Engineer: This site on bacterial ribosome-binding factor A mixes charged helices, polar strand residues and exposed aromatic rings. A nanobody must cover the greasy parts while satisfying the polar groups it buries.

The target is: MKLVTKRQARVGDLLARTIAEMIHRKIKDPRIDGVTITGVDVSMDLKIGRVFFCIHNEDNRDQAQQGLDSSAGYLRHELRKMLRLKNVPVLSFQYDTSFEYGSKIDSILEDIEKDEKPGS

The starting nanobody, numbered sequentially rather than by an antibody scheme, is: QWQLVESGGGLVQAGGSLRLSCTASGFDFELRNIAWYRQTAGNEREWVAFITSIVFTRYAKSVKGRFTISRDNAKNTVYLQMNSLKPEDTAVYYCATSYRKTLRAEEFDYWGQGTPVTVSS

Co-folded model of the target and the binder:
């Protein structure tokens, strides 16, 4: 069950917009140049925020991941100051594979439906 | 209670254009991610386009450059502008919504009932 509450969605949207701005203005790490934030999923208890990103040059995916990971604490600290949230989620950066995965998911779903016979 | 209603489908000649609408009621639309899918008889639903609450968009390769997804949060509506239509675009078009950023059909909370589009040669 993949329920997301309105509260989780609102915090996620706020974080996504704010992190995107801070990456452009405040982070000097060249490894994250060209990174785009595509969304943030926040856990139900609001303690963890999964921050999805993509980058134009996929050869730089690992460098971007490393740069974002090293900036996570700084970003969280700045978010706490800017947004007046009592608790800001711990940021966990993930490359956004949803569109690449979408192509593979279509292939996988075809295979699953051929094997799966329930009335779902 | 969530409800999605697609509209704007119909019969159109190849090369023509249609604009589909997906209107939501009873929820905070501005926080929702919206996808368009399409389905032909006997086949699985095929993802067409996606727009997030922060207005990030992506398109299936088969429609990129011809279709444009957009949203008007004041009207609780997502649009799919379909230009340069081909007979291969003939399908029932569905909108779906989730708070998650996903293309997995099972992760969408709500689906519309669909609007048929027929593109004749």
């Amino acid at each position: 069950m993949k329920l997301v509450t309105k509260r989780q969605a609102r915090v996620g949207d706020l974080l996504a917009r704010t992190i995107a701005e801070m990456i452009h203005r405040k982070i000097k790490d060249p490894r994250i140049d060209g990174v785009t934030i595509t969304g943030v999923d926040v856990s139900m208890d609001l303690k963890i925020g999964r921050v999805f990103f993509c980058i134009h040059n996929e050869d730089n995916r690992d460098q971007a991941q490393q740069g974002l990971d090293s900036s996570a604490g700084y970003l969280r600290h700045e978010l706490r100051k800017m947004l007046r949230l009592k608790n800001v989620p711990v940021l966990s950066f993930q490359y956004d594979t949803s569109f690449e995965y979408g192509s593979k998911i279509d292939s996988i779903l075809e295979d699953i439906e051929k094997d799966e016979k329930p009335g779902s | 209670q969530w409800q999605l209603v697609e509209s704007g489908g119909g019969l159109v000649q190849a090369g023509g254009s249609l604009r589909l609408s997906c209107t939501a009621s009873g929820f905070d639309f501005e926080l929702r991610n919206i996808a368009w899918y399409r389905q032909t008889a006997g086949n699985e639903r095929e993802w067409v386009a996606f727009i997030t609450s922060i207005v990030f968009t992506r398109y299936a390769k088969s429609v990129k450059g011809r279709f444009t997804i957009s949203r008007d949060n004041a009207k609780n509506t997502v649009y799919l502008q379909m230009n340069s239509l081909k007979p291969e675009d003939t399908a029932v078009y569905y909108c779906a919504t989730s708070y998650r950023k996903t293309l997995r059909a099972e992760e969408f909370d709500y689906w519309g009932q669909g609007t048929p589009v027929t593109v004749s040669s």

Analyst: All structures and outcomes here are computed, with no experiment behind them.

Engineer: The first trial combines D28S in CDR1, S53D in CDR2 and R100L in CDR3. D28 touches target K6, S53 hydrogen-bonds to target D13 and R17, and R100 meets target V4. Would binding stay the same?

Analyst: No, it is predicted to fall sharply, so the start remains the working design. No reliable pose emerges. Aspartate may repel target D13, but the swaps aren't separated.

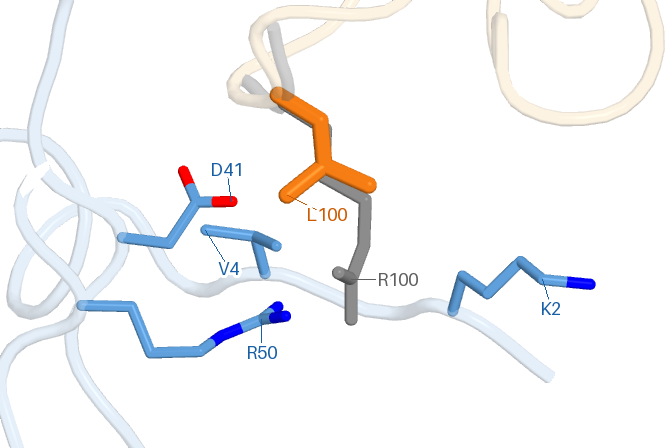
R100L is overlaid on the earlier pose near target V4 and D41, with the old side chain gray, the new orange and target residues blue. These views use one predicted model apiece and draw its polar contacts as dashes; some don't hold up in repeat predictions, and the text doesn't count them.

Engineer: In CDR3, K101 touches target T38 and F99, salt-bridges to D96 and hydrogen-bonds to S98. Any benefit from K101H?

Analyst: Yes, a predicted benefit, and it joins the working design. Histidine hydrogen-bonds to target T38 and D96, meets F52 and makes a backbone hydrogen bond to D41. A compact polar ring seems to suit these strands, despite some lost contact with target K6 and F99.

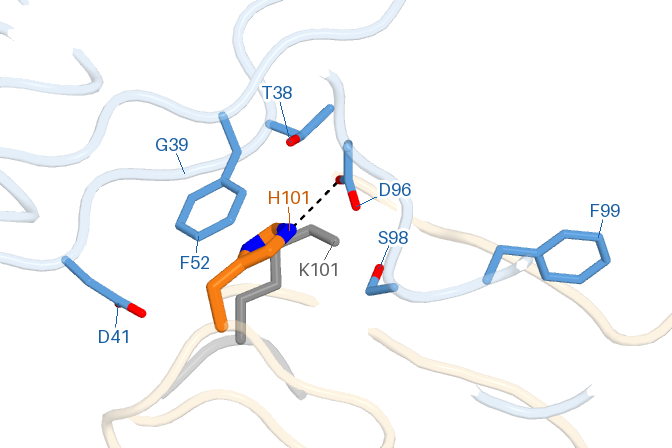
K101H is shown with target T38, D41, F52 and D96.

Engineer: Characterise Y99M, H101K and R104I together, all in CDR3. Y99 touches target V4 and A9, H101 holds that network, and R104 hydrogen-bonds to the target's Y101.

Analyst: Unfavourable: predicted binding suffers greatly. With no dependable pose, contacts can't explain it, though undoing the histidine probably contributes.

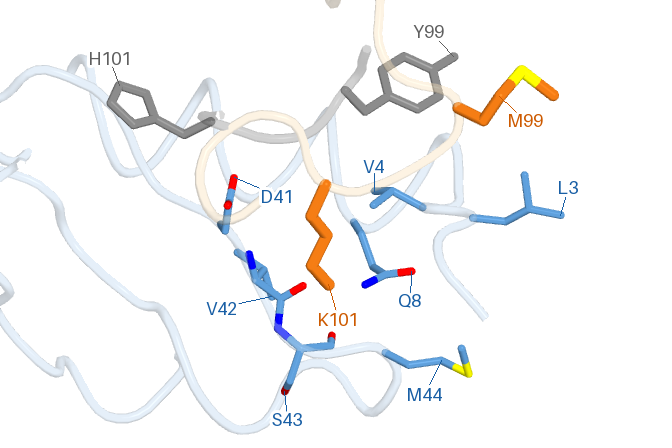
H101K and Y99M are overlaid on the earlier pose near target V4 and D41.

Engineer: Binder D28 now salt-bridges to target K6 and R10, while Y99 lies against target V4 and A9. Is binding better after D28W and Y99W?

Analyst: No, it's predicted to be worse. The tryptophans keep those neighbours in a shifted pose, but the salt bridges vanish. Added bulk may not repay the lost charge pairing.

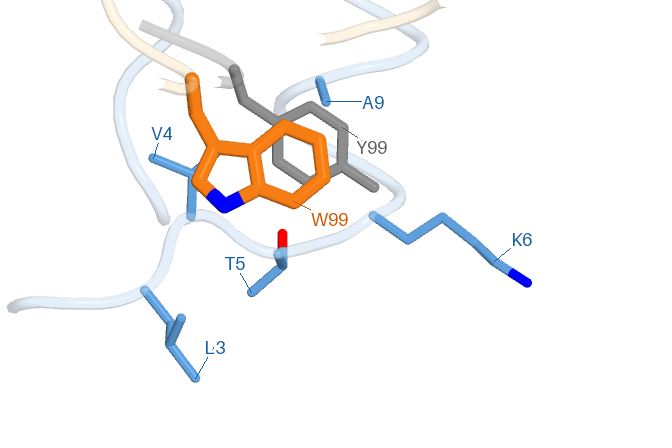
Y99W is shown with target V4 and A9.

Engineer: Binder H101 bonds to target T38 and D96, and R104 to target Y101. With only H101F and R104K, would binding hold steady?

Analyst: No, modelled binding decreases. The pose moves, and K104 has no lasting partner. Phenylalanine fits against target T38, G39, F52, D96 and F99, but its ring cannot form histidine's hydrogen bonds. Either loss could matter.

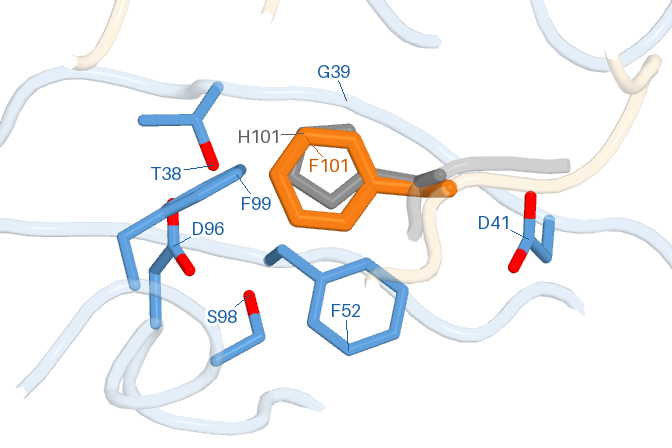
H101F is shown with target T38, F52, D96 and F99.

Engineer: T52 in CDR2 only grazes target T38, which H101 also contacts. Any benefit from T52N with H101F?

Analyst: None. The pair is a large predicted liability. N52 bonds to target T38's backbone and contact with target F99 grows, but the pose shifts and binder I54 leaves T38. Both phenylalanine variants lose, suggesting that histidine's polarity matters.

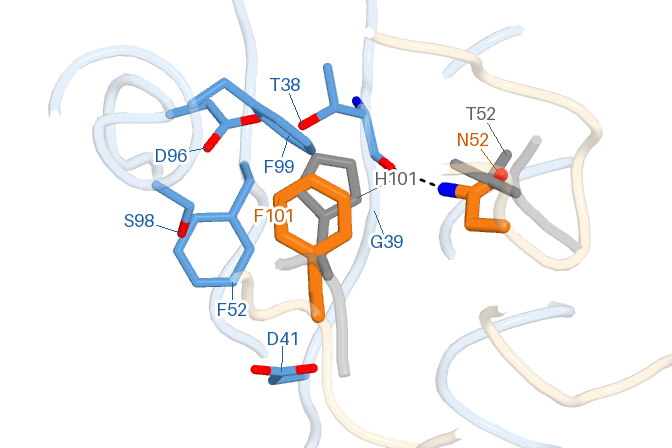
H101F and T52N are shown with target T38, G39 and D96.

Engineer: F56 in CDR2 rests on target T36, T38 and C54, and Y99 on target V4 and A9. Characterise F56H with Y99K.

Analyst: Unfavourable: computed binding suffers. Binder H56 retains only target T38, while K99 bonds to target V4's backbone but loses A9. The original rings probably cover these surfaces better.

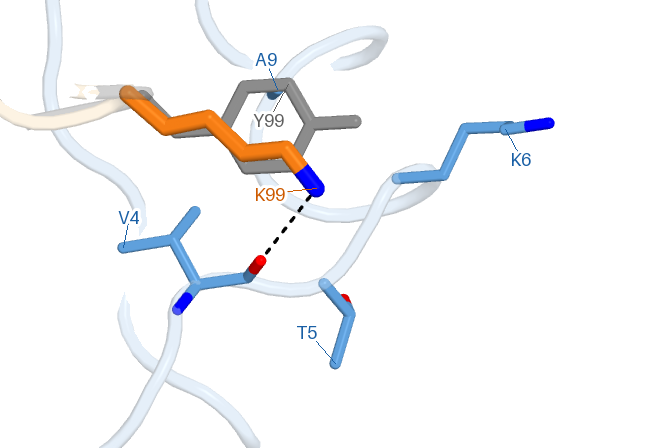
Y99K is shown with target V4, K6 and A9.

Engineer: L31 in CDR1 touches target A9, R10 and D13. In CDR2, S53 bonds to target D13 and R17, and R58 meets target F99. Is binding better after L31I, S53R and R58M?

Analyst: No, the prediction is worse. R53 salt-bridges to target D13 and bonds to V40's backbone but loses R17. I31 meets target K6 and A9, and M58 keeps F99. The pose shifts, perhaps to accommodate the long arginine.

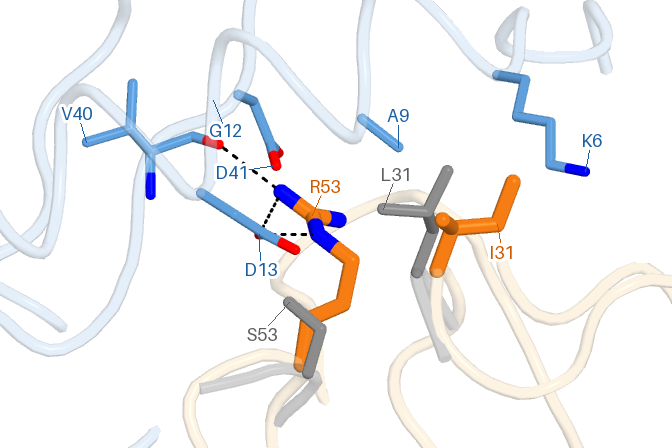
S53R and L31I are shown near target A9, D13 and V40, with the old binder overlaid on the new pose.

Engineer: Binder R58 touches target F99, and Y99 touches target V4 and A9. If R58E and Y99E were the only differences, would binding be unchanged?

Analyst: No, it is expected to decrease. The nanobody docks differently, with E58 bonding to target H56 and E99 merely brushing target D13. Carboxylates probably suit the former nonpolar partners poorly.

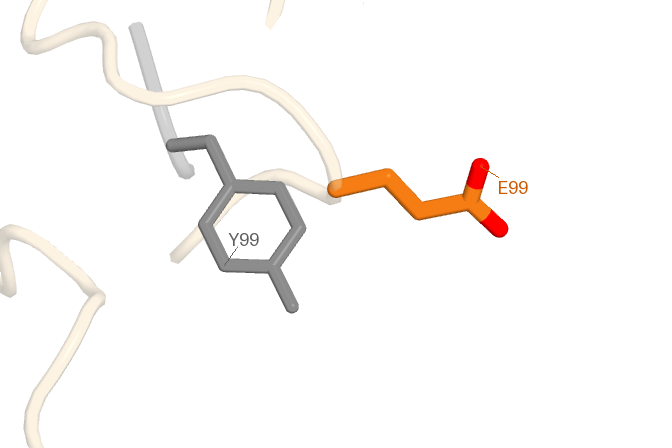
Y99E is shown with the old binder overlaid on the new pose.

Engineer: I54 in CDR2 nestles against target A16, R17 and T38, and R58 against target F99. Any benefit from I54E with R58E?

Analyst: None. They are a severe predicted liability, with no trustworthy pose. Burying a charge in isoleucine's place is a plausible cost, though not isolated.

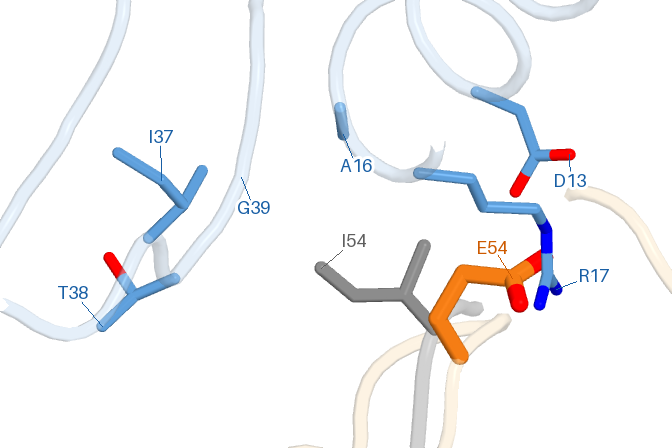
I54E is overlaid on the earlier pose near target A16, R17 and T38.

Engineer: Characterise S53T with R58A. The serine bonds to target D13 and R17, and the arginine leans on target F99.

Analyst: Favourable: predicted binding improves, and both join K101H in the working design. T53 keeps both bonds and A58 still touches target F99. In a shifted pose, binder F50, H101 and L103 reach that ring too. Trimming arginine may let them close in, although threonine could also contribute.

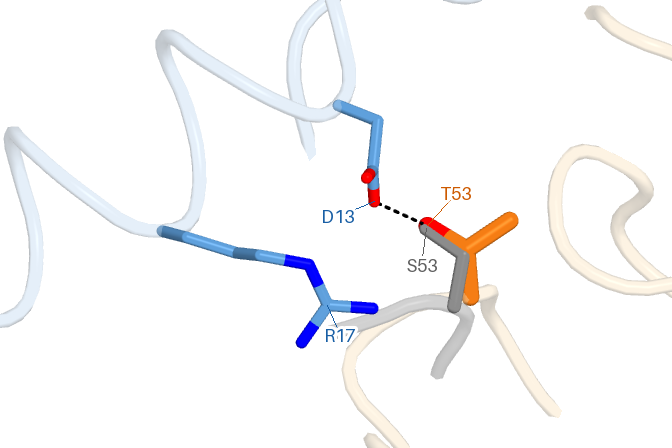
S53T is shown with target D13 and R17.

Engineer: E30 in CDR1 has no stable target contact, and T52 skims target T38. Is binding better after E30D and T52N?

Analyst: No, it's modelled as worse. N52 and H101 bond to target T38's backbone while binder I54 loses T38. These contacts don't clearly explain the decline.

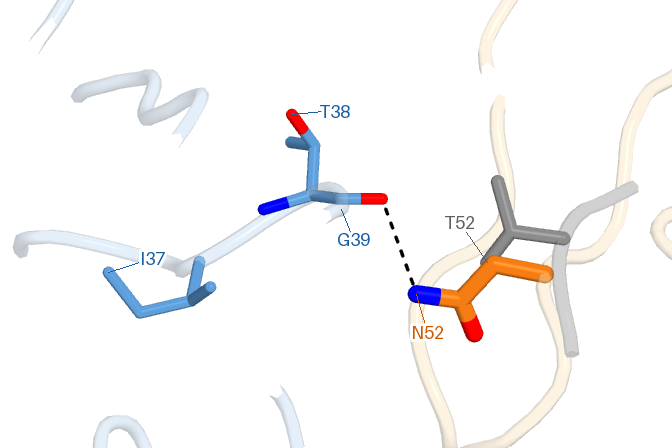
T52N is shown with target I37, T38 and G39.

Engineer: Take T52N and V55D in CDR2 with L103P in CDR3. T52 grazes target T38, V55 has no regular partner, and L103 touches target S98 and F99. Would binding stay the same?

Analyst: No, it is predicted to increase, and all three enter the working design. N52 bonds to target T38's backbone, D55 stays unengaged, and P103 keeps leucine's partners. Proline may stiffen the loop, but no swap earns sole credit, and T52N also appears in losing combinations.

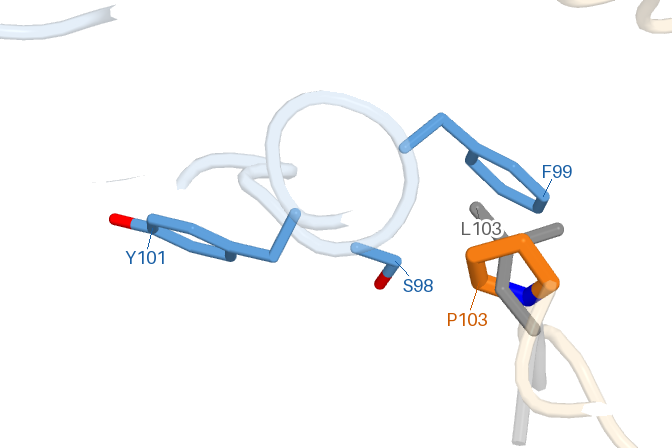
L103P is shown with target S98, F99 and Y101.

Engineer: In CDR3, R100 touches target V4, H101 engages target T38, D41, F52, D96 and F99, and E106 brushes target M1. Any benefit from R100W, H101D and E106T?

Analyst: None. Predicted binding drops steeply. In a shifted pose, W100 meets target M1 and L3, T106 meets target S98, and D101 loses histidine's whole network. Repulsion from target D41 and D96 is a likely contributor.

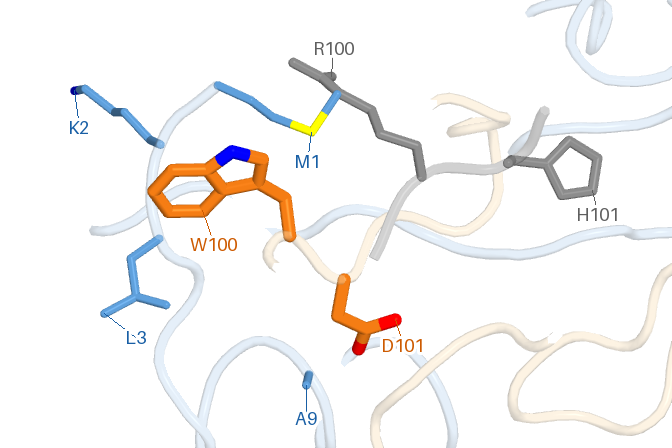
H101D and R100W are shown near target M1 and L3, with the old binder overlaid on the new pose.

Engineer: Characterise R100A alone, which shortens the binder side chain resting on target V4.

Analyst: Neutral: predicted binding is about the same, so the working design keeps R100. Alanine scarcely reaches V4, and H101 loses its backbone bond to target D41. Neither contact appears essential.

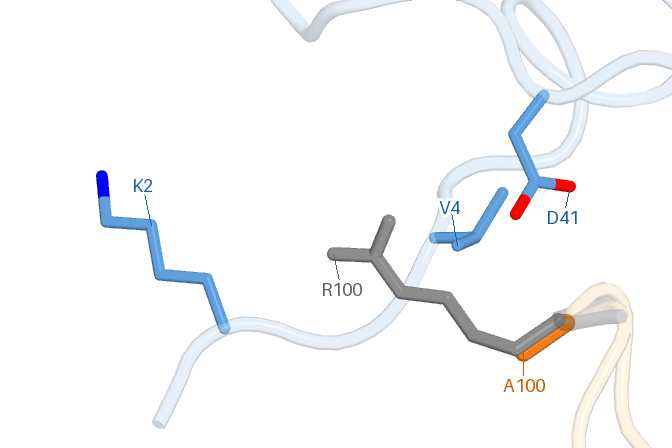
R100A is shown with target K2, V4 and D41.

Engineer: Which design is best overall?

Analyst: The one carrying T52N, S53T, V55D, R58A, K101H and L103P. It is predicted to bind far better than the start, with a confidently modelled interface.

Its sequence is: QWQLVESGGGLVQAGGSLRLSCTASGFDFELRNIAWYRQTAGNEREWVAFINTIDFTAYAKSVKGRFTISRDNAKNTVYLQMNSLKPEDTAVYYCATSYRHTPRAEEFDYWGQGTPVTVSS

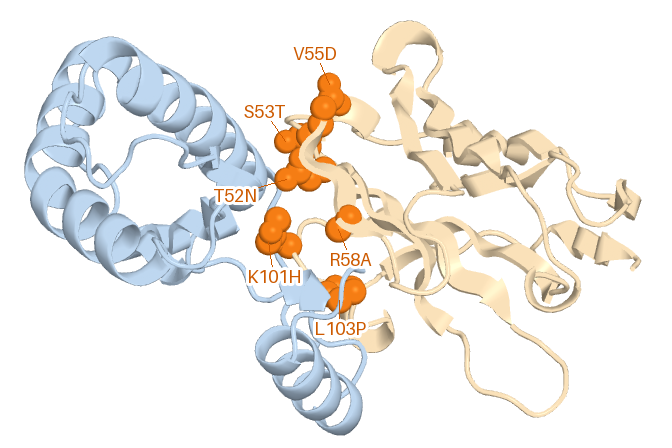
The final complex shows the target in pale blue and the binder in pale orange, with changed side chains as orange spheres.

Engineer: What does this target want from a binder?

Analyst: The predictions favour histidine at binder position 101, a polar ring among target T38, F52 and D96, and the only gain traced to one swap. They favour enclosing target F99 with binder W47, F50, F56, a small A58 and P103. Along the charged helix and the target's N-terminal stretch, they favour an acidic D28, nonpolar L31 and I54, aromatic Y99, and a small hydroxyl at 53 for target D13. Binder N52 can bond to the strand backbone, though its value is uncertain, and position 100 tolerates alanine.

The warnings come from combined swaps, so they are less certain: avoid acids at binder positions 53, 54, 99 and 101, arginine at 53, and phenylalanine at 101.